Mutations in a nanobody against a Lentzea anti-sigma factor antagonist

The starting design, a 122-residue nanobody (VHH), had no reliably modelled position on its target, an anti-sigma factor antagonist from Lentzea. All structures and binding effects described here were computed, and none was measured in a laboratory.

Target sequence: MLVVTTAESSGVSTVLTVAGVLDTDGAERLLSRIDRLLGQGRRRLVLDLDGVEFCDSSGVSALVRGHARASAAAGGLRIAAASPQVLKVLKISGLARMFGLKSTVDKLASANTVRS

Starting binder: QVQLVETGGGLVQPGGSLRLSCTASGYDIEFLPMNWVRQAPGKGLEWLSGIRAVNGKTYYVDSVKGRFTISRDNAKNTLYLQMNSLQPDDTAVYFCARFVSFPALGRTRSYWGQGTQVTVSS

Computed backbone of the complex, before any changes:
């Protein structure tokens, strides 16, 4: 089950903390929350996906569609953190740069350090 | 993947000061709650300080309030802990940390690095 918690911000950015499973049902819940925020004028959205343990093609589609909707509203959608599962899916799909991820890890198998 | 690297530890005399740094990669710390924790020899983890996402509101455990200051530099993606008036019982390994809740599983996952040693010699 996907849980979406909105963390209010001072200024123009809104952080959404997301946990659980980003499948067909999770994608619908995420997009519904994004649409509600956009309707309220909160157009600069930042996702914390560190709690997302599973993400399938529906989840990827929701991220892309959410990004497009926020961009169309003169804002944006970024990812501040991603679990290993989400990061792997975004990298395989060629989408990591779309969401402004701060670093690239050439190998996703290492959890401790990047390189020796 | 996510990497947190703590630096700035060392040996200091009682009453001295140190500033710890934590450089993040894979995270955008402007938008994430971040924390400092420490582990003294033979003891468990002790939460010291935290900073909230975006608005930057800071929190401290009572024992360090007034002596320690958490801050961040979003352009460098770096978290800081300024430690003043250090005493021997501040001797510990210090970690910056990120805690993630999994509500369906009733558990928390933590991300932290190797830590940096602070030794306050009497």
């Amino acid at each position: 089950m996907l849980v979406v918690t909105t963390a209010e911000s001072s200024g123009v950015s809104t952080v959404l903390t997301v946990a659980g499973v980003l499948d067909t049902d999770g994608a619908e819940r995420l997009l519904s929350r994004i649409d509600r925020l956009l309707g309220q004028g909160r157009r600069r959205l930042v996702l914390d996906l560190d709690g997302v343990e599973f993400c399938d093609s529906s989840g990827v589609s929701a991220l892309v569609r959410g990004h497009a909707r926020a961009s169309a509203a003169a804002g944006g959608l970024r990812i501040a953190a991603a679990s290993p599962q989400v990061l792997k899916v975004l990298k395989i799909s060629g989408l990591a740069r779309m969401f402004g991820l701060k670093s690239t890890v050439d190998k996703l198998a290492s959890a401790n350090t990047v390189r020796s | 993947q996510v990497q947190l690297v703590e630096t700035g530890g060392g040996l200091v005399q009682p009453g001295g000061s140190l500033r710890l740094s934590c450089t993040a990669s894979g995270y955008d710390i402007e938008f994430l709650p971040m924390n400092w924790v420490r582990q003294a020899p033979g003891k468990g983890l002790e939460w010291l300080s935290g900073i909230r996402a975006v608005n930057g509101k800071t929190y401290y455990v009572d024992s360090v309030k007034g002596r320690f200051t958490i801050s961040r530099d979003n352009a460098k993606n770096t978290l800081y802990l300024q430690m003043n008036s250090l005493q021997p019982d501040d001797t510990a390994v210090y970690f910056c940390a990120r805690f993630v809740s999994f509500p369906a599983l009733g558990r928390t996952r933590s991300y932290w690095g190797q830590g940096t040693q602070v030794t306050v010699s009497s």

Numbering runs sequentially along each chain, without an antibody scheme. Each step was made on the reference, the best design up to that point, and compared with it.

Upon A53G+F102Y, the complex was predicted to form more readily, and this design became the reference. A defined pose emerged, with the backbone of Gly53 in CDR2 hydrogen-bonded to target Glu8. Tyr102 in CDR3 lay against target Thr17, Ala19 and Gly51 and hydrogen-bonded to the Gly51 backbone. Either mutation could have been responsible.

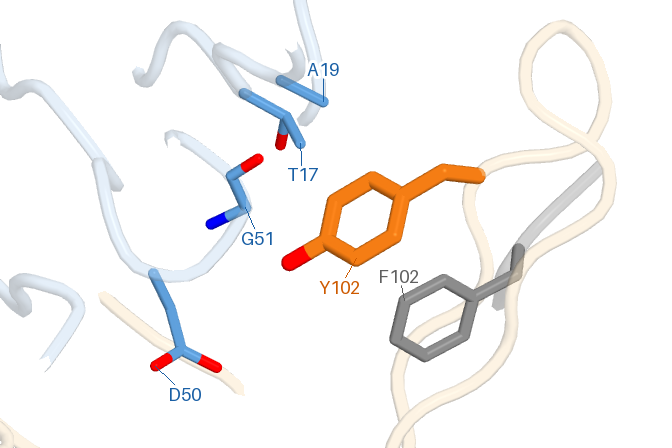
F102Y, with the old binder laid onto the new pose, the old side chain gray, the new one orange and target Thr17, Ala19, Asp50 and Gly51 blue. Here and below, any dashes link polar atoms that lie close in one sampled model; the description keeps to bonds found in a majority of the models.

Bearing V54A+R109Y, the binder was predicted to bind far less strongly. Its Val54 had touched target Glu8 and Ser10, and its Arg109 had hydrogen-bonded to the backbone of target Asp50. With both replaced, the binder could no longer be placed reliably.

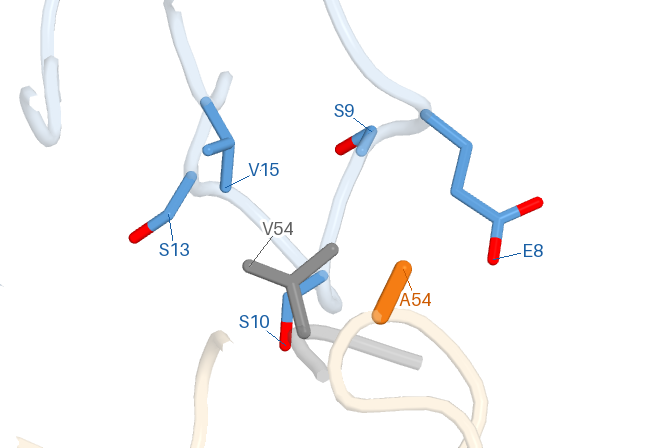
V54A beside target Glu8, Ser9, Ser10, Ser13 and Val15.

In the G26E+Y111R variant, the binder's predicted hold was stronger, and both mutations were kept. In CDR1, Gly26 had offered only a backbone hydrogen bond to target Lys102, whereas Glu26 reached target Leu87 and Ser103 and formed a salt bridge with Lys91. In CDR3, Arg111 replaced tyrosine's hydrogen bond to target Asp50 with a salt bridge. Each new charge thus met an opposite one, although binder Asp28 lost its salt bridge to target Lys102.

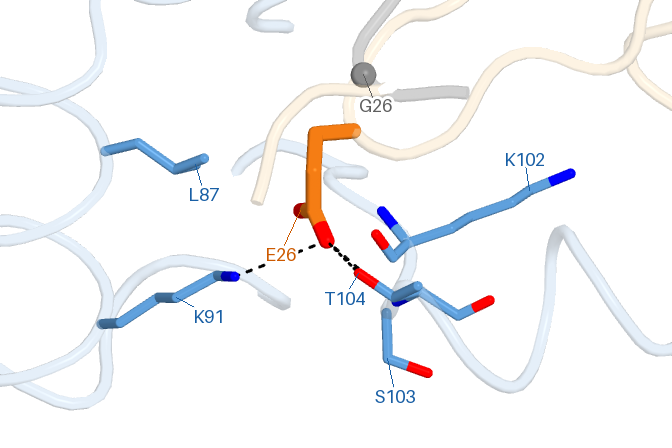
G26E beside target Leu87, Lys91, Lys102 and Ser103.

The G53Y+V100N variant showed essentially unchanged predicted binding and was not kept. Binder Tyr53 traded glycine's bond to target Glu8 for hydrogen bonds to the Ser10 and Ser13 backbones and contact with Val15, perhaps an even exchange. Binder Asn100 only grazed target Asp48 and Asp50, where valine had made no lasting contact.

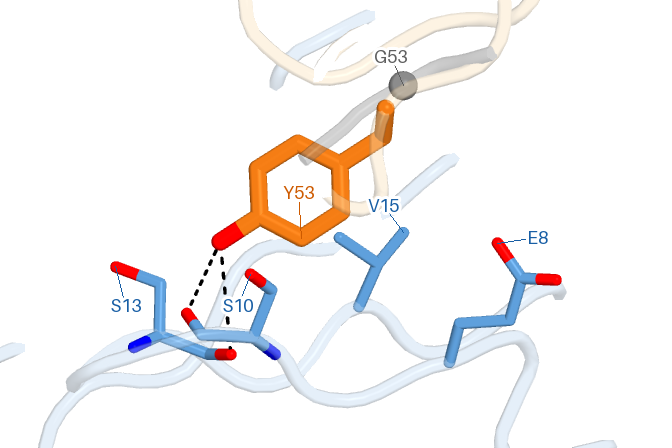
G53Y beside target Glu8, Ser10, Ser13 and Val15.

Upon G53A+Y102F, the modelled complex formed less readily. Binder Ala53 and its neighbour Val54 both lost their backbone bonds to target Glu8. Binder Phe102 kept the ring contacts but lacked the hydroxyl to bond with target Gly51. Either loss may have mattered.

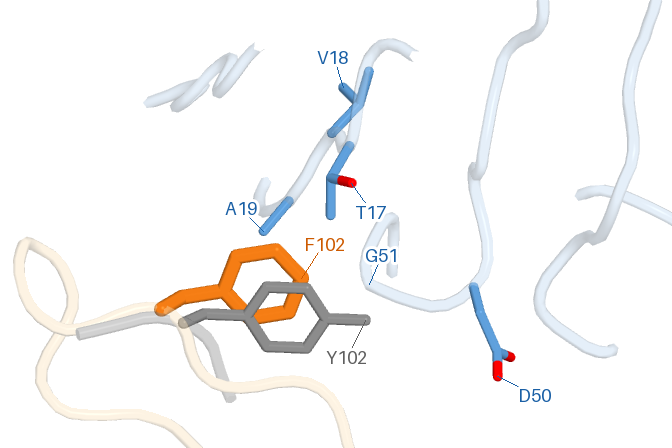
Y102F beside target Thr17, Ala19 and Gly51.

Bearing E26S+G53Y, the binder bound with about the same predicted strength, and the reference stood. Its Ser26 still touched target Leu87 but gave up the Lys91 salt bridge, suggesting that this charge pair was dispensable. Its Tyr53 rested on target Val15, while the backbone bonds from binder positions 53 and 54 to target Glu8 disappeared.

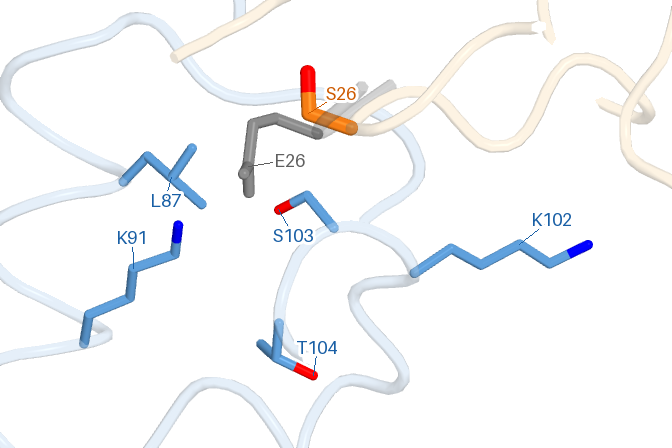
E26S beside target Leu87, Lys91, Lys102 and Ser103.

In the V54L variant, the computed hold on the target was stronger, making this the reference. Valine had touched target Glu8 and Ser10; leucine also reached Ser9, Ser13 and Val15 while keeping the backbone bond to Glu8. The longer hydrophobic side chain probably filled this patch better. Binder Asn55 took over from Gly53 in bonding to target Glu8, and binder Asn74 gained a backbone bond to target Lys102.

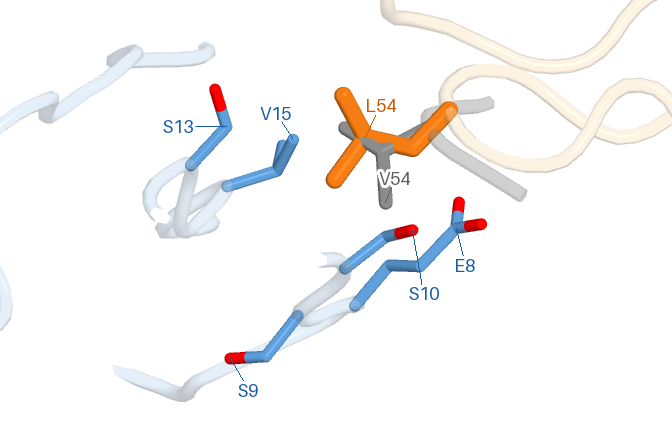
V54L beside target Glu8, Ser9, Ser10, Ser13 and Val15.

The D28Q+L54K variant showed reduced predicted binding. In CDR1, neutral Gln28 made a hydrogen bond to target Arg78 where aspartate had made a salt bridge. Binder Lys54 retained only target Ser10 among leucine's partners. A charge pair and hydrophobic contact were lost together, so their costs could not be separated.

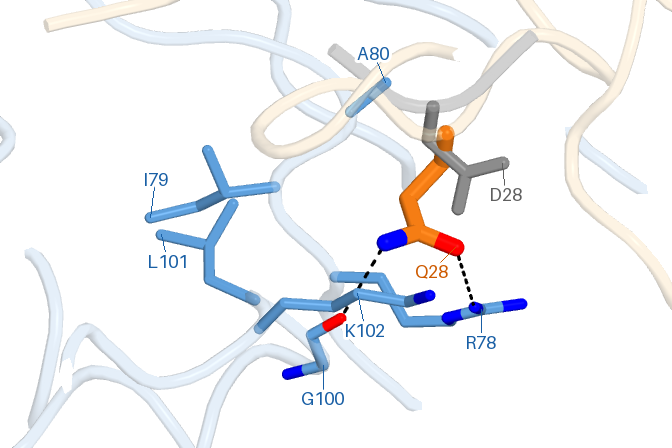
D28Q beside target Arg78, Ala80, Gly100 and Lys102.

Upon F31M+N55R, the complex was predicted to form far less readily. Binder Met31 touched target Val46 and Arg78, as phenylalanine had. Binder Arg55, however, lost asparagine's backbone bond to target Glu8, and the adjacent Leu54 came away from target Glu8 and Val15. This pointed to a disturbed CDR2, without clearing Met31.

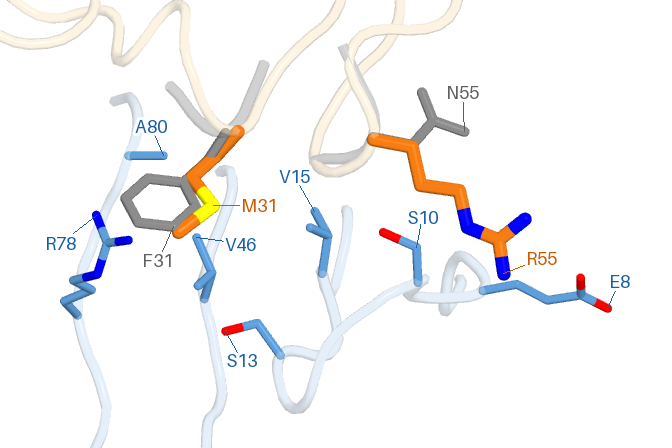
F31M+N55R beside target Glu8, Val15, Val46 and Arg78.

Bearing Y102F+R111Y, the binder was expected to bind far less strongly. Its Phe102 stayed against target Thr17 and Ala19 without the hydrogen bond to Gly51, and its Tyr111 offered target Asp50 a hydrogen bond in place of a salt bridge. Ring contacts apparently could not make up for these polar losses.

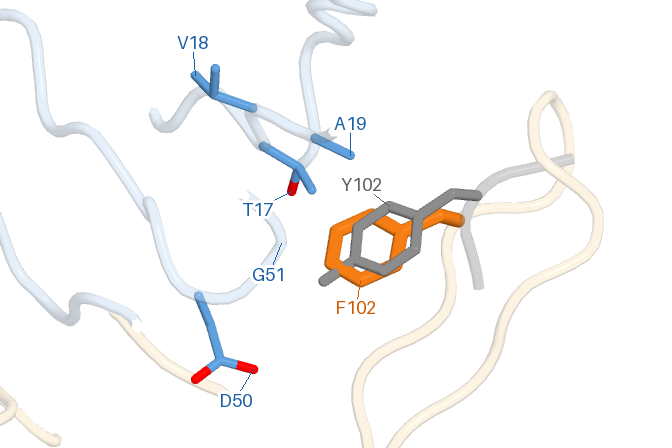
Y102F beside target Thr17, Ala19, Asp50 and Gly51.

In the E26G+R111Y variant, the predicted hold was weaker. Lacking a side chain, binder Gly26 lost target Leu87 and Lys91 and only brushed the nearby surface, while binder Tyr111 again gave up the salt bridge to target Asp50. This agreed with the earlier gain from the opposite pair of mutations.

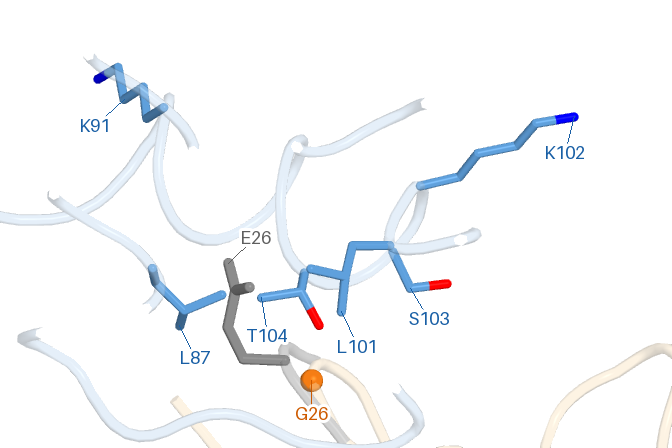
E26G beside target Leu87, Lys91, Lys102 and Ser103.

The E26G+Y102F variant showed greatly reduced predicted binding. Binder Gly26 kept the backbone bond to target Lys102 but lost Leu87 and Lys91, and binder Phe102 lost target Gly51 altogether. Each pair containing Y102F had fared worse, which suggested that the hydroxyl mattered, although it had not been removed alone.

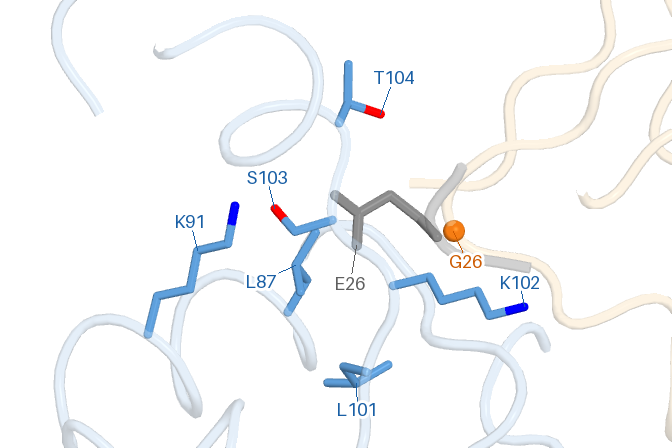
E26G with target Leu87, Lys91 and Leu101 through Thr104.

Upon R98Y+R107K, the modelled complex formed far less readily, and in a different pose. In CDR3, Arg98 had made salt bridges with target Asp48 and Asp50, and binder Arg107 with target Glu53. Now Tyr98 lay against target Pro84, and binder Lys107 paired with target Asp48. Losing the charge at position 98 may have removed an anchor that oriented the binder.

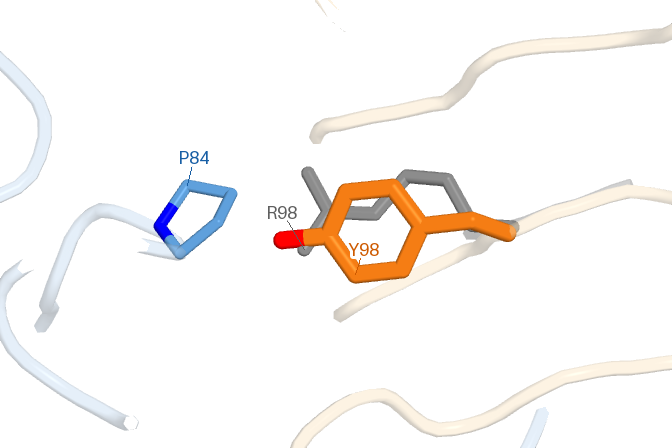
R98Y beside target Pro84, with the old binder laid onto the new pose.

Bearing F31Y, the binder bound with about unchanged predicted strength, and the reference stayed. Its Tyr31 met target Val46 and Arg78 just as phenylalanine had, and the added hydroxyl found no hydrogen-bond partner on the target.

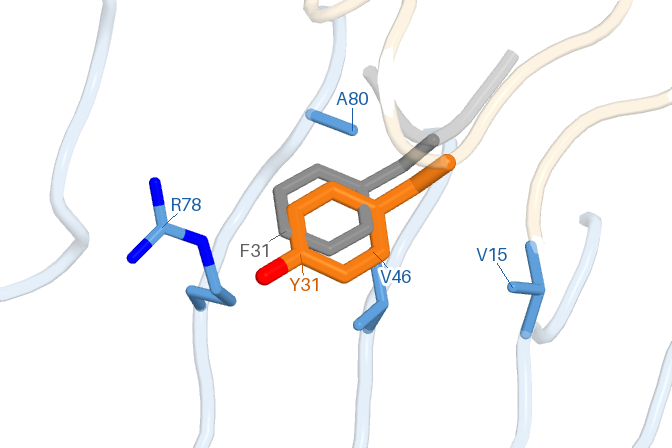
F31Y beside target Val15, Val46, Arg78 and Ala80.

In the R98L+V100Q variant, the computed hold was far weaker. Binder Leu98 lost arginine's salt bridges and scarcely reached target Asp50. Binder Gln100, replacing a valine that had skimmed target Thr17, hydrogen-bonded to target Asp48, but a neutral amide seemed a poor substitute for the missing charge. CDR2 also lost its backbone bonds to target Glu8.

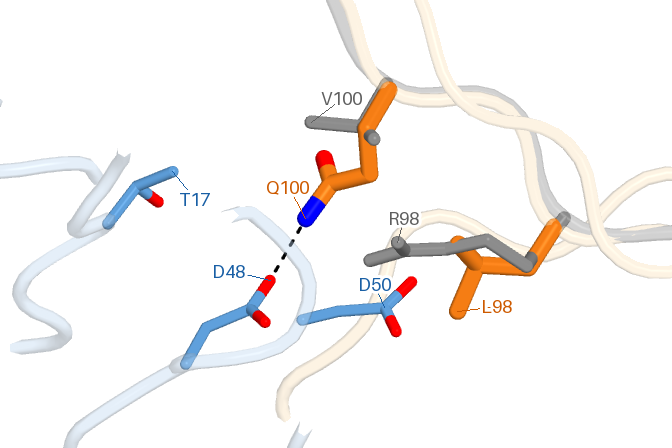
R98L+V100Q beside target Thr17, Asp48 and Asp50.

The L54K+R107K variant showed reduced predicted binding. Binder Lys107 preserved the salt bridge to target Glu53, whereas binder Lys54 kept only a glancing contact with target Ser10. The likelier cause was lysine at position 54, whose charged tip would poorly suit the surface around target Val15.

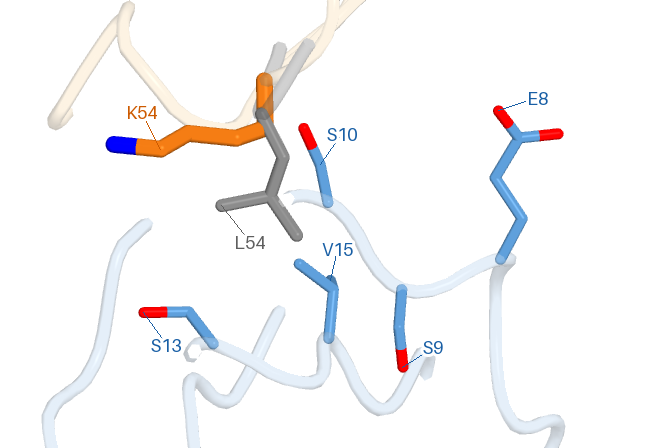
L54K beside target Glu8, Ser9, Ser10, Ser13 and Val15.

Upon F31Y+R109L, the complex was predicted to form more readily, and both mutations entered the reference. Binder Arg109 had by then no lasting contact, whereas Leu109 rested against target Asp50. Binder Tyr31 kept target Val46 and exchanged Arg78 for Val15 and Ala80, and binder Tyr27 gained a hydrogen bond to target Asp50. Since F31Y alone had been neutral, the gain probably came from Leu109 or from the combination.

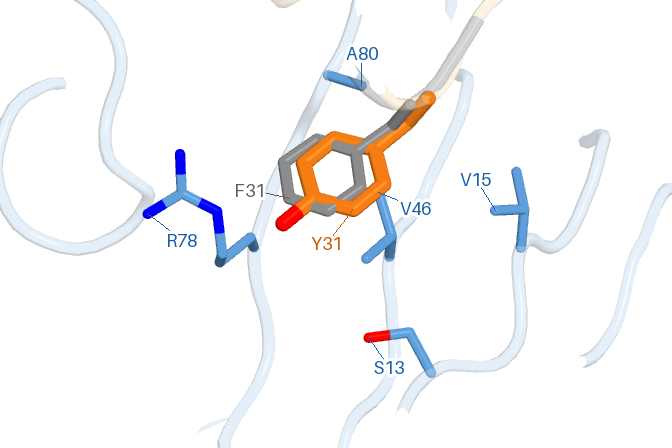
F31Y beside target Ser13, Val15, Val46, Arg78 and Ala80.

Bearing F99L, the binder had about the same predicted affinity, and the mutation was not kept. Neither side chain at this CDR3 position stayed in touch with the target, which probably explains the tolerance.

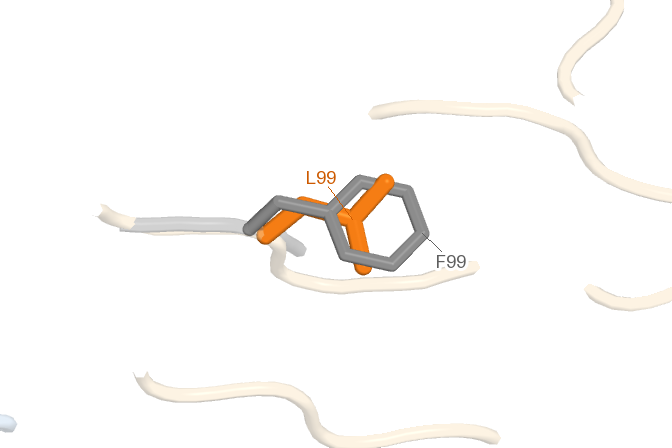
F99L, with no target residue close enough to be drawn.

The best design carried G26E+F31Y+A53G+V54L+F102Y+R109L+Y111R. It had a confidently modelled interface and was predicted to bind far better than the start.

Final binder: QVQLVETGGGLVQPGGSLRLSCTASEYDIEYLPMNWVRQAPGKGLEWLSGIRGLNGKTYYVDSVKGRFTISRDNAKNTLYLQMNSLQPDDTAVYFCARFVSYPALGRTLSRWGQGTQVTVSS

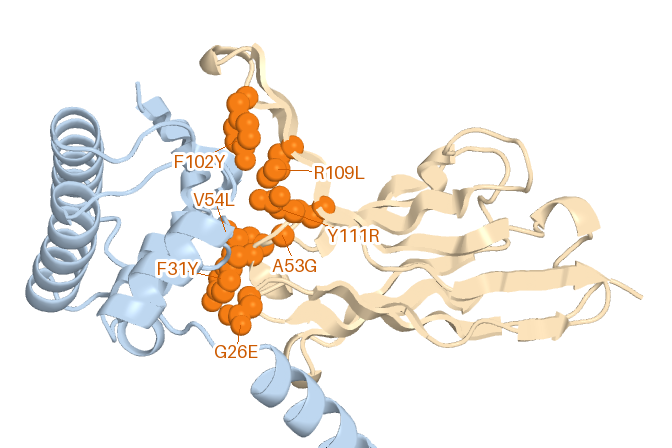
The final complex, with the target pale blue, the binder pale orange and side chains that differ from the start as orange spheres.

Overall, the predictions favored positive charge in CDR3 facing the target's acidic residues: binder Arg98 against target Asp48 and Asp50, Arg111 against target Asp50, and Arg107 against target Glu53. They also favored tyrosine at binder position 102, bonded to the target Gly51 backbone, and leucine at 109 together with Tyr31. In CDR2, the best supported choice was Leu54, covering the target's Glu8 to Val15 patch, with Asn55 beside it. In CDR1, they favored Asp28 opposite target Arg78, an aromatic ring at 31 against target Val46, and a side chain at 26 that reached target Leu87, whether glutamate or serine.

The binder changes to avoid, all inferred from paired mutations, were uncharged residues at 98, tyrosine at 111, phenylalanine at 102, alanine or lysine at 54, arginine at 55 and glycine at 26.